Side-chain changes in a minibinder against an Erysipelothrix CYTH domain protein

The target is a CYTH domain-containing protein from Erysipelothrix. Its site combines charged strand residues, an exposed helical phenylalanine, and a C-terminal stretch rich in proline and other nonpolar side chains.

Target sequence: MKQHLEIEYKSMLTKADYDLLARSLPFGNAHVQLNEYYDTSDRQLFARESMCRIRTIGNRHEFTMKTPQPDGVLEHELELKAQNLNDERLVEYFDDLGINVYELERVAFSRTLRKTYDDAYGTWCLDSTSFSNHQDYEIEYELFEANEKARPHYVNTLNQLGIEFKPSAPKYIRALNSLD

Starting binder, 72 residues: MKELLSPEFREKLRRLLKEEFPEEFEEFEDEILGFLAFLSKEIFILILRKYKENGSPEEFIRILRRMFFYFN

In silico complex, binder last:
Amino acid sequence: MKQHLEIEYKSMLTKADYDLLARSLPFGNAHVQLNEYYDTSDRQLFARESMCRIRTIGNRHEFTMKTPQPDGVLEHELELKAQNLNDERLVEYFDDLGINVYELERVAFSRTLRKTYDDAYGTWCLDSTSFSNHQDYEIEYELFEANEKARPHYVNTLNQLGIEFKPSAPKYIRALNSLD
Amino acid sequence: MKELLSPEFREKLRRLLKEEFPEEFEEFEDEILGFLAFLSKEIFILILRKYKENGSPEEFIRILRRMFFYFN
């Protein structure tokens, strides 16, 4: 069982601010992340405040299940051989949860082109994400650990570039909203 | 794109969250504002199904917090 606290700061971006960040900070080469989100037609995972997905980068496929705990998030991660849920380990995993894995269907997706670079406090992630009928841009600052200097650094970096904070929601929520 | 809830209704939710859970609101303000900014009718209906089962405003708020905080 894994428990972890992710500490990060996020902001939606205009296209112009995305372009400004891309040329102003030392981002590396982009990579593509395809996220495919699964739930039953009656949303049994959503009702449990849970999310599962297959994340594909290149030829690597990772199953992730996130489940709430009183003091954090329980993650179950599994490397898959294919971009689907056809895996005996997942049958057993979902049977233990009382969920029929064969009733899971893809309910949303996102395709993110991500550029990153690390500094003293964390990893900056500059995202260009495509959904069903929508595309958006986002900056994230994922901390290596809790650090009181990190938030001022994040805020000052964006302010020096003239980038206004815009509230952000998880990509899963934005992906669900992008459906027709 | 799914239709967002009205700005007026989302502002009422923001005030409710701040009044009922001030410590959580202070700690997770950016995440709460982000969730509210993207709150569609479809997402709200899914949340209401869970709330109807439990019947408490506190559980409704916890569900909102978990959804945007833990699904990142």
């Amino acid at each position: 069982m894994k428990q972890h606290l992710e500490i990060e700061y996020k902001s939606m971006l205009t296209k112009a601010d995305y372009d400004l960040l891309a040329r102003s900070l030392p981002f590396g080469n982009a990579h593509v992340q395809l996220n495919e989100y699964y739930d039953t037609s009656d949303r049994q995972l959503f009702a449990r405040e849970s999310m599962c997905r297959i994340r594909t980068i290149g030829n690597r496929h990772e199953f992730t299940m996130k489940t709430p705990q009183p003091d954090g998030v329980l993650e179950h991660e599994l490397e898959l051989k294919a971009q689907n849920l056809n895996d005996e380990r997942l049958v057993e995993y979902f049977d233990d949860l009382g969920i029929n894995v064969y009733e899971l269907e893809r309910v949303a997706f996102s395709r993110t082109l991500r550029k990153t670079y690390d500094d003293a406090y964390g990893t900056w992630c500059l995202d260009s994400t495509s959904f069903s009928n929508h595309q958006d841009y986002e900056i994230e600052y994922e901390l290596f650990e809790a650090n009181e200097k990190a938030r001022p650094h994040y805020v000052n970096t964006l302010n020096q570039l003239g980038i206004e904070f815009k509230p952000s929601a998880p990509k899963y929520i934005r992906a669900l909203n992008s459906l027709d | 794109m799914k239709e967002l809830l009205s700005p007026e209704f989302r502002e009422k939710l923001r005030r409710l969250l701040k009044e009922e859970f001030p410590e959580e609101f202070e700690e997770f303000e950016d995440e709460i504002l982000g969730f509210l900014a993207f709150l569609s009718k479809e997402i709200f209906i899914l949340i209401l199904r869970k709330y109807k089962e439990n019947g408490s405003p506190e559980e409704f708020i916890r569900i909102l917090r978990r959804m945007f905080f833990y699904f990142n």

All structures and outcomes here are computed rather than measured, so every effect on binding is a prediction. Each mutant is made from, and compared with, the best design so far, called the reference. All changes are in the binder.

Mutant 1 combines K2Y and E59K. Lys2 lies against target Asn177 and Leu179, with a backbone hydrogen bond to the former, while Glu59 sits near the like-charged target Glu49. Predicted binding is greatly reduced. No reliable bound pose emerges, so although reversing the charge at position 59 looks sensible, its effect cannot be separated from that of the tyrosine.

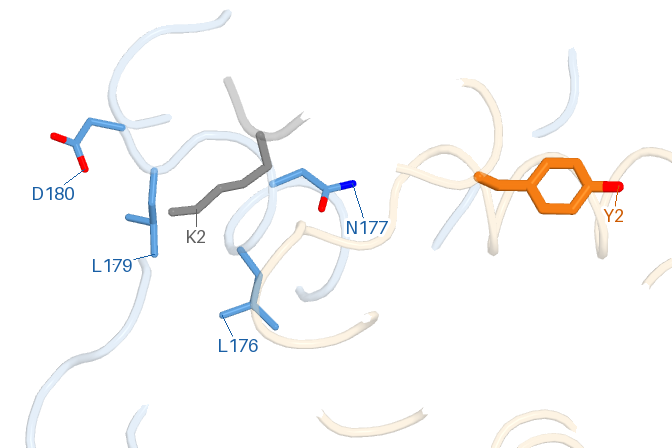
K2Y overlaid on the reference pose near target Asn177 and Leu179, with the old side chain gray, the new one orange and target residues blue. These views use one predicted model apiece and draw its polar contacts as dashes; the description keeps to bonds found in a majority of the models.

Mutant 2 carries G34A and F35A in helix 2. Gly34 grazes target Pro167, Ser168 and Ala169, and Phe35 grazes Ser168. The pair is computed to be unfavorable. Ala34 rests on Pro167 and Ser168 and Ala35 makes no lasting contact, while binder Asp30 and Leu33 lose their packing on target Phe165 and Pro167. The added methyl group or the missing ring may shift the helix.

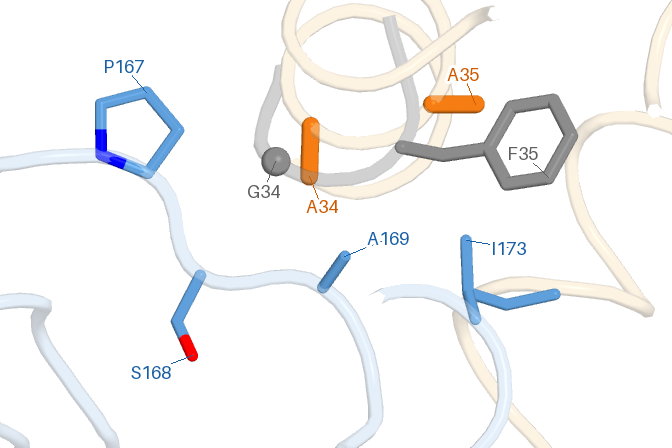
G34A and F35A beside target Pro167, Ser168, Ala169 and Ile173.

Mutant 3 introduces L46F in helix 3, where the leucine touches target Arg43 and Phe46. Predicted binding is improved, and this becomes the reference. The new ring lies against target Phe46, and binder Ile43 moves from target Leu176 to Ile173, although binder Ser40 loses its hydrogen bond to target Asn177. A broad aromatic face probably matches the target's ring better than a branched side chain does.

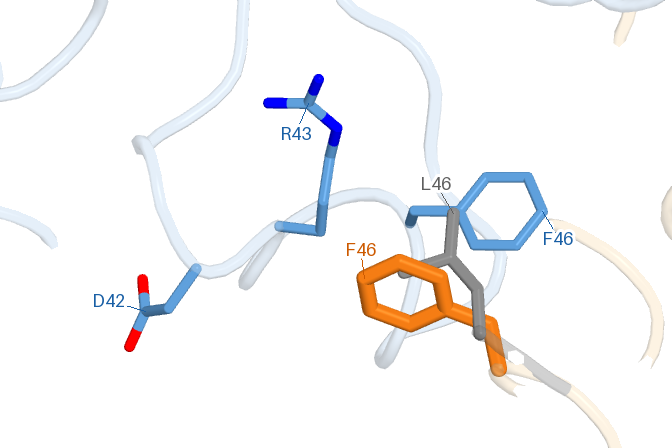
Binder change L46F near target Asp42, Arg43 and Phe46.

Mutant 4 pairs D30L with I43Y. Asp30 forms a salt bridge with target Arg151 and touches Phe165, while Ile43 contacts target Phe46 and Ile173. The changes are predicted to be very damaging, and the binder has no dependable placement. Leucine cannot keep the salt bridge, and tyrosine may be too large for the space isoleucine fills; either could be responsible.

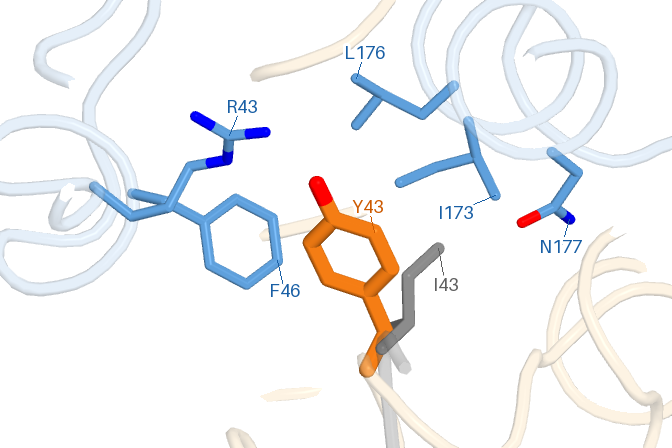
I43Y among target Phe46, Ile173 and Leu176.

Mutant 5 makes the single change F38Y. This helix 2 residue sits against target Met12, Ser168, Ala169 and Arg174, and its backbone bonds to Asn177. Predicted binding is essentially unchanged, so the reference stays. Tyrosine keeps all these contacts except Met12, suggesting that the ring and backbone do the work and the hydroxyl adds little.

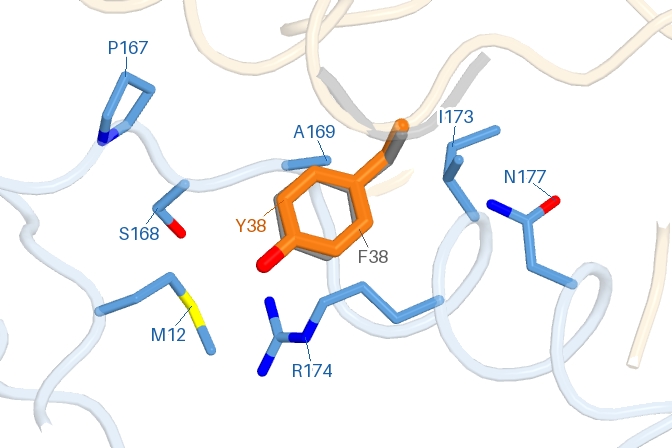
F38Y with target Met12, Ala169, Arg174 and Asn177.

Mutant 6 places I63K and F71M in helix 4. Ile63 touches target Glu49, and Phe71 nestles among target Glu49, Ser50, Met51, Pro170 and Tyr172. The combination is predicted to be tolerated, without gain, and is not kept. Lys63 forms a salt bridge with Glu49 as binder Lys50 loses its own, and Met71 contacts target Phe46, Glu49 and Tyr172. One bridge may simply replace another while methionine preserves part of the nonpolar packing.

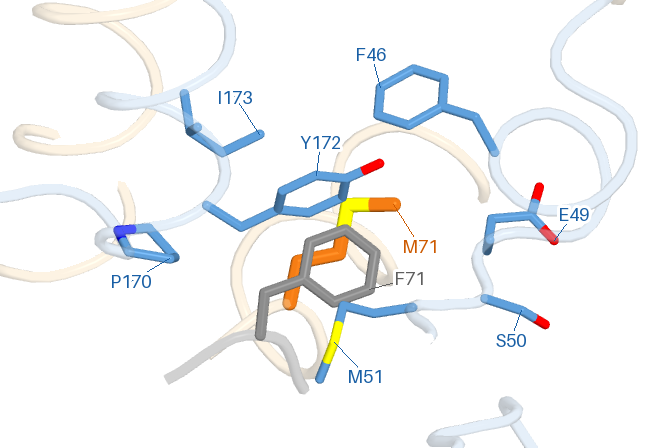
F71M amid target Phe46, Glu49, Pro170 and Tyr172.

Mutant 7 brings in G34E and F46E. Gly34 lightly brushes target Pro167, Ser168 and Ala169, and binder Phe46 meets target Phe46. Predicted binding is far weaker, with no well-defined complex. Both carboxylates would face largely nonpolar surface, where shedding water is likely to be costly, but their separate effects are unknown.

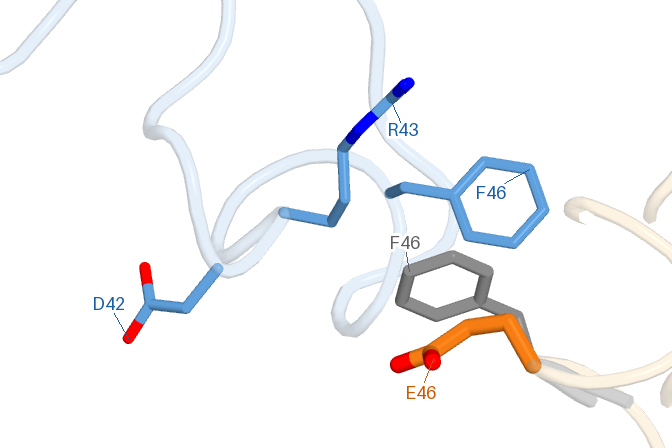
Binder change F46E opposite target Asp42, Arg43 and Phe46.

Mutant 8 has F35M alone, at a residue that only skims target Ser168 and Ile173. It is computed to be highly unfavorable, and no convincing pose results. Such marginal contacts do not explain the loss; the ring may instead support the binder's own packing in this sequence.

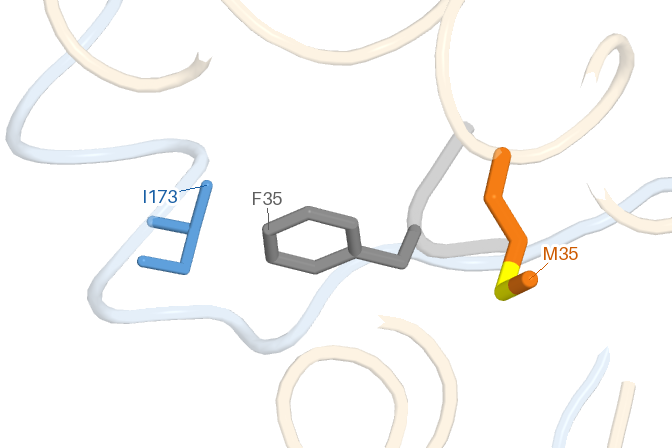
F35M next to target Ile173.

Mutant 9 combines M67H and Y70W in helix 4. Met67 leans on target Phe46, while Tyr70 lies along target Pro68, Gly72 and Val73 and hydrogen-bonds to the Gly72 backbone. Together they are predicted to be very harmful, leaving the binding mode uncertain. Histidine puts polarity against an aromatic patch, and tryptophan adds bulk while removing the hydroxyl, so both are plausible causes.

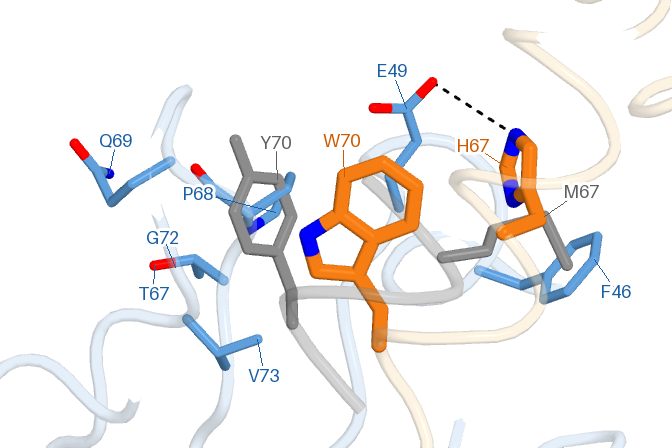
M67H and Y70W near target Phe46, Pro68, Gly72 and Val73.

Mutant 10 carries A37E and N72L. Ala37 just reaches target Pro167. The terminal Asn72 hydrogen-bonds to target Glu8 and Lys10 and, through its backbone, to Lys66. Predicted binding is sharply reduced, and the binder finds no settled position. Leucine cannot make asparagine's side-chain bonds, and glutamate may fit poorly beside the proline, though neither change is isolated.

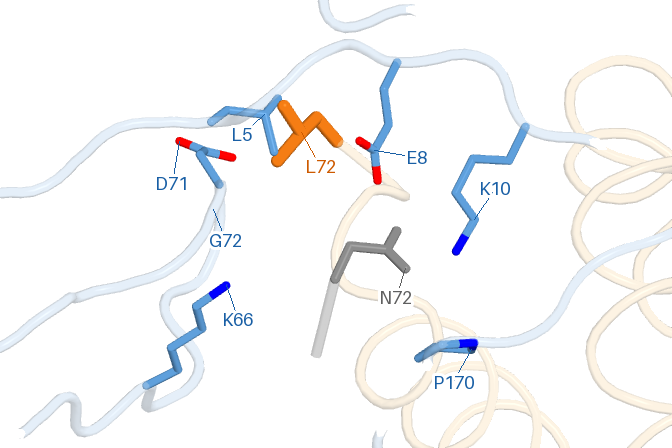
N72L overlaid on the reference pose, with target Glu8, Lys10 and Lys66.

Mutant 11 introduces F71H, replacing the ring held among target Glu49, Ser50, Met51, Pro170 and Tyr172. The change is predicted to be severely damaging. Histidine retains only Pro170, and the binder's distant N-terminus also loses contacts. Since methionine was tolerated here alongside I63K, the pocket appears to need nonpolar bulk more than a ring as such.

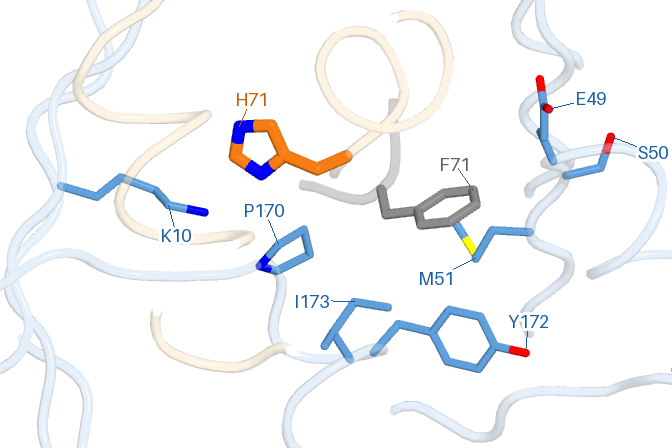
F71H among target Met51, Pro170 and Tyr172.

Mutant 12 joins F38Y with F69K. Phe38 contacts target Met12, Ser168, Ala169, Arg174 and Asn177, whereas Phe69 has no persistent target partner. Predicted binding is stronger, and both changes enter the reference. Tyr38 again gives up Met12. Lys69 hydrogen-bonds to the backbone of target Glu6, and nearby binder residues engage: Arg65 forms a salt bridge with target Asp71, and Phe68 reaches target Ile173. Because F38Y alone was neutral, the gain probably comes from the lysine, which may seat helix 4 better near these acidic residues.

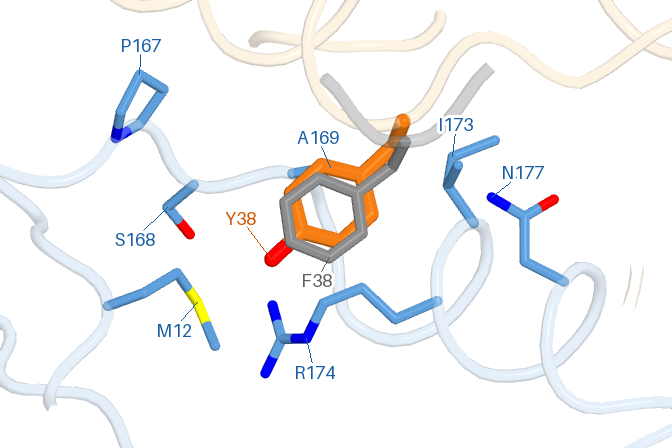
F38Y beside target Ser168, Ala169, Arg174 and Asn177.

Mutant 13 combines Y38F with K50R. Tyr38 rests on target Ser168, Ala169 and Arg174, while Lys50 bonds to the backbone of target Ala47 and pairs with Glu49. Predicted binding is reduced. Phe38 regains target Met12 and Arg50 keeps both polar links, but the recently gained contacts of binder Arg65 and Phe68 disappear. The earlier neutral swap at position 38 casts suspicion on the bulkier arginine without proving it responsible.

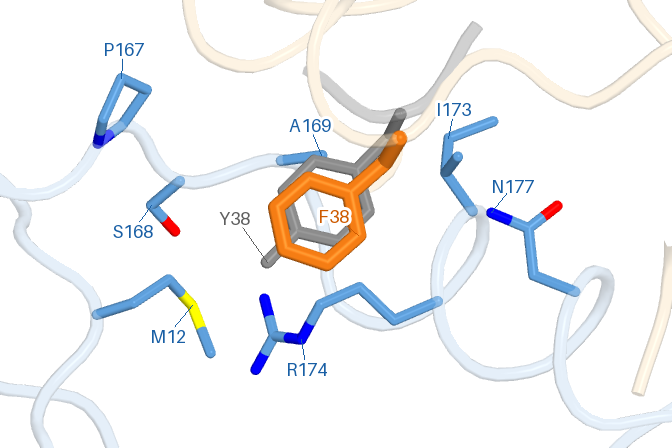
Y38F with target Met12, Ser168, Ala169 and Arg174.

Mutant 14 makes the change F68Y, at a helix 4 ring lying on target Ala169, Pro170 and Ile173. This is computed to be strongly unfavorable. Tyr68 gains a hydrogen bond to the backbone of target Ser168 but leaves Ile173, and binder Arg65 loses its salt bridge. In these surroundings, the new bond seemingly does not repay the cost of accommodating a hydroxyl.

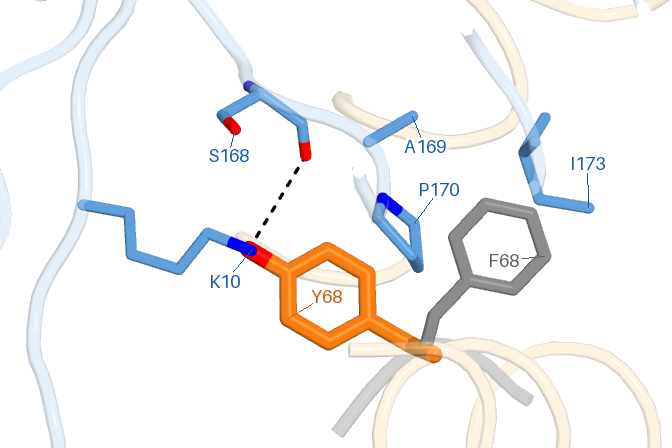
F68Y against target Ser168, Ala169, Pro170 and Ile173.

Mutant 15 puts F35M and F68Y together. In the reference, Phe35 has no stable target contact, and Phe68 covers target Ala169, Pro170 and Ile173. The pair is predicted to be advantageous and is carried forward. Met35 now packs against Pro170 and Ile173, Tyr68 touches Pro170, and binder Tyr38 reaches target Met12. Each change alone was predicted to be very harmful, F35M on an earlier reference. Flexible methionine may make room for the hydroxyl while covering the Ile173 surface that tyrosine leaves bare.

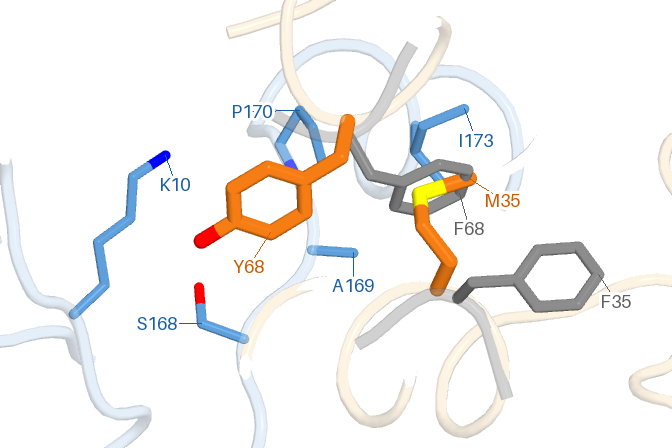
F35M and F68Y around target Ala169, Pro170 and Ile173.

Mutant 16 alters both ends with M1Q and N72I. Met1 lies against target Asn133, His134, Asn177 and Ser178, and Asn72 bonds to target Glu8, Lys10, Arg53 and Lys66. Predicted binding is much weaker. Gln1 trades most of its packing for hydrogen bonds to the target backbone. Ile72 touches target Pro170 and keeps the backbone bonds to Arg53 and Lys66, but loses Glu8 and Lys10. Leaving those charges without a partner is a likely cost, though M1Q may contribute.

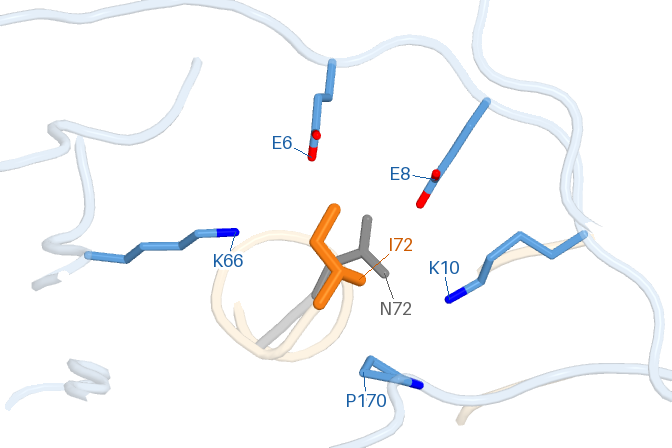
N72I near target Glu8, Lys10, Lys66 and Pro170.

Mutant 17 carries L33M and S40L. Leu33 sits on target Pro167, and the loop residue Ser40 makes only glancing contact with target Asn177. The changes are computed to be very unfavorable, and no trustworthy pose remains. The contacts offer no clear explanation, although a bulky leucine could distort the turn between helices 2 and 3.

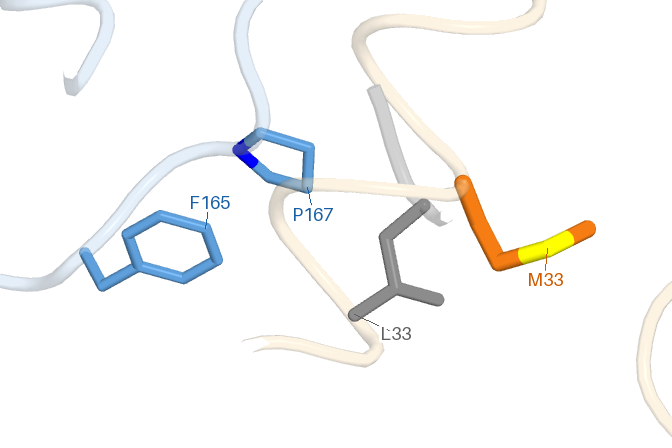
L33M overlaid on the reference pose, with target Phe165 and Pro167.

The best design overall is mutant 15, which carries F35M, F38Y, L46F, F68Y and F69K. Its predicted binding is much stronger than that of the start, and its interface is modelled with confidence.

Final binder: MKELLSPEFREKLRRLLKEEFPEEFEEFEDEILGMLAYLSKEIFIFILRKYKENGSPEEFIRILRRMYKYFN

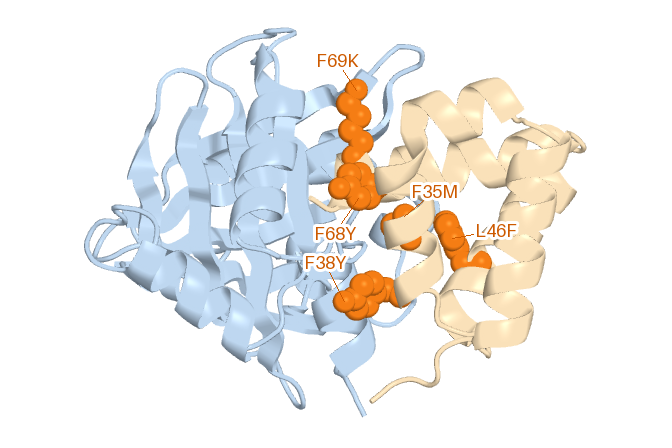
The whole final complex, with the target pale blue, the binder pale orange and side chains that differ from the start as orange spheres.

The predictions favor a binder that covers two neighboring nonpolar patches. Target Phe46 is best met by an aromatic ring at binder position 46, supported by Met67. Target Pro170, Tyr172 and Ile173 are covered by binder Ile43, a large nonpolar residue at 71, and Met35 with Tyr68, which should be chosen as a pair. Binder position 38 accepts either phenylalanine or tyrosine against target Ala169 and Arg174.

Around this core, the favored designs keep polar partners matched: binder Asp30 with target Arg151, binder Lys50 and Arg66 with target Glu49, binder Tyr70 with the backbone of target Gly72, and binder Asn72 with target Glu8 and Lys10. Lysine is preferred to phenylalanine at binder position 69, and binder Met1 and Lys2 hold the target's C-terminal end.

The predictions disfavor histidine at 71 and either half of the 35 and 68 pair alone. With less certainty, because the changes came in pairs, they also argue against acidic residues facing the nonpolar patches, nonpolar replacements for Asp30 or Asn72, and extra bulk at binder positions 40, 43 and 70.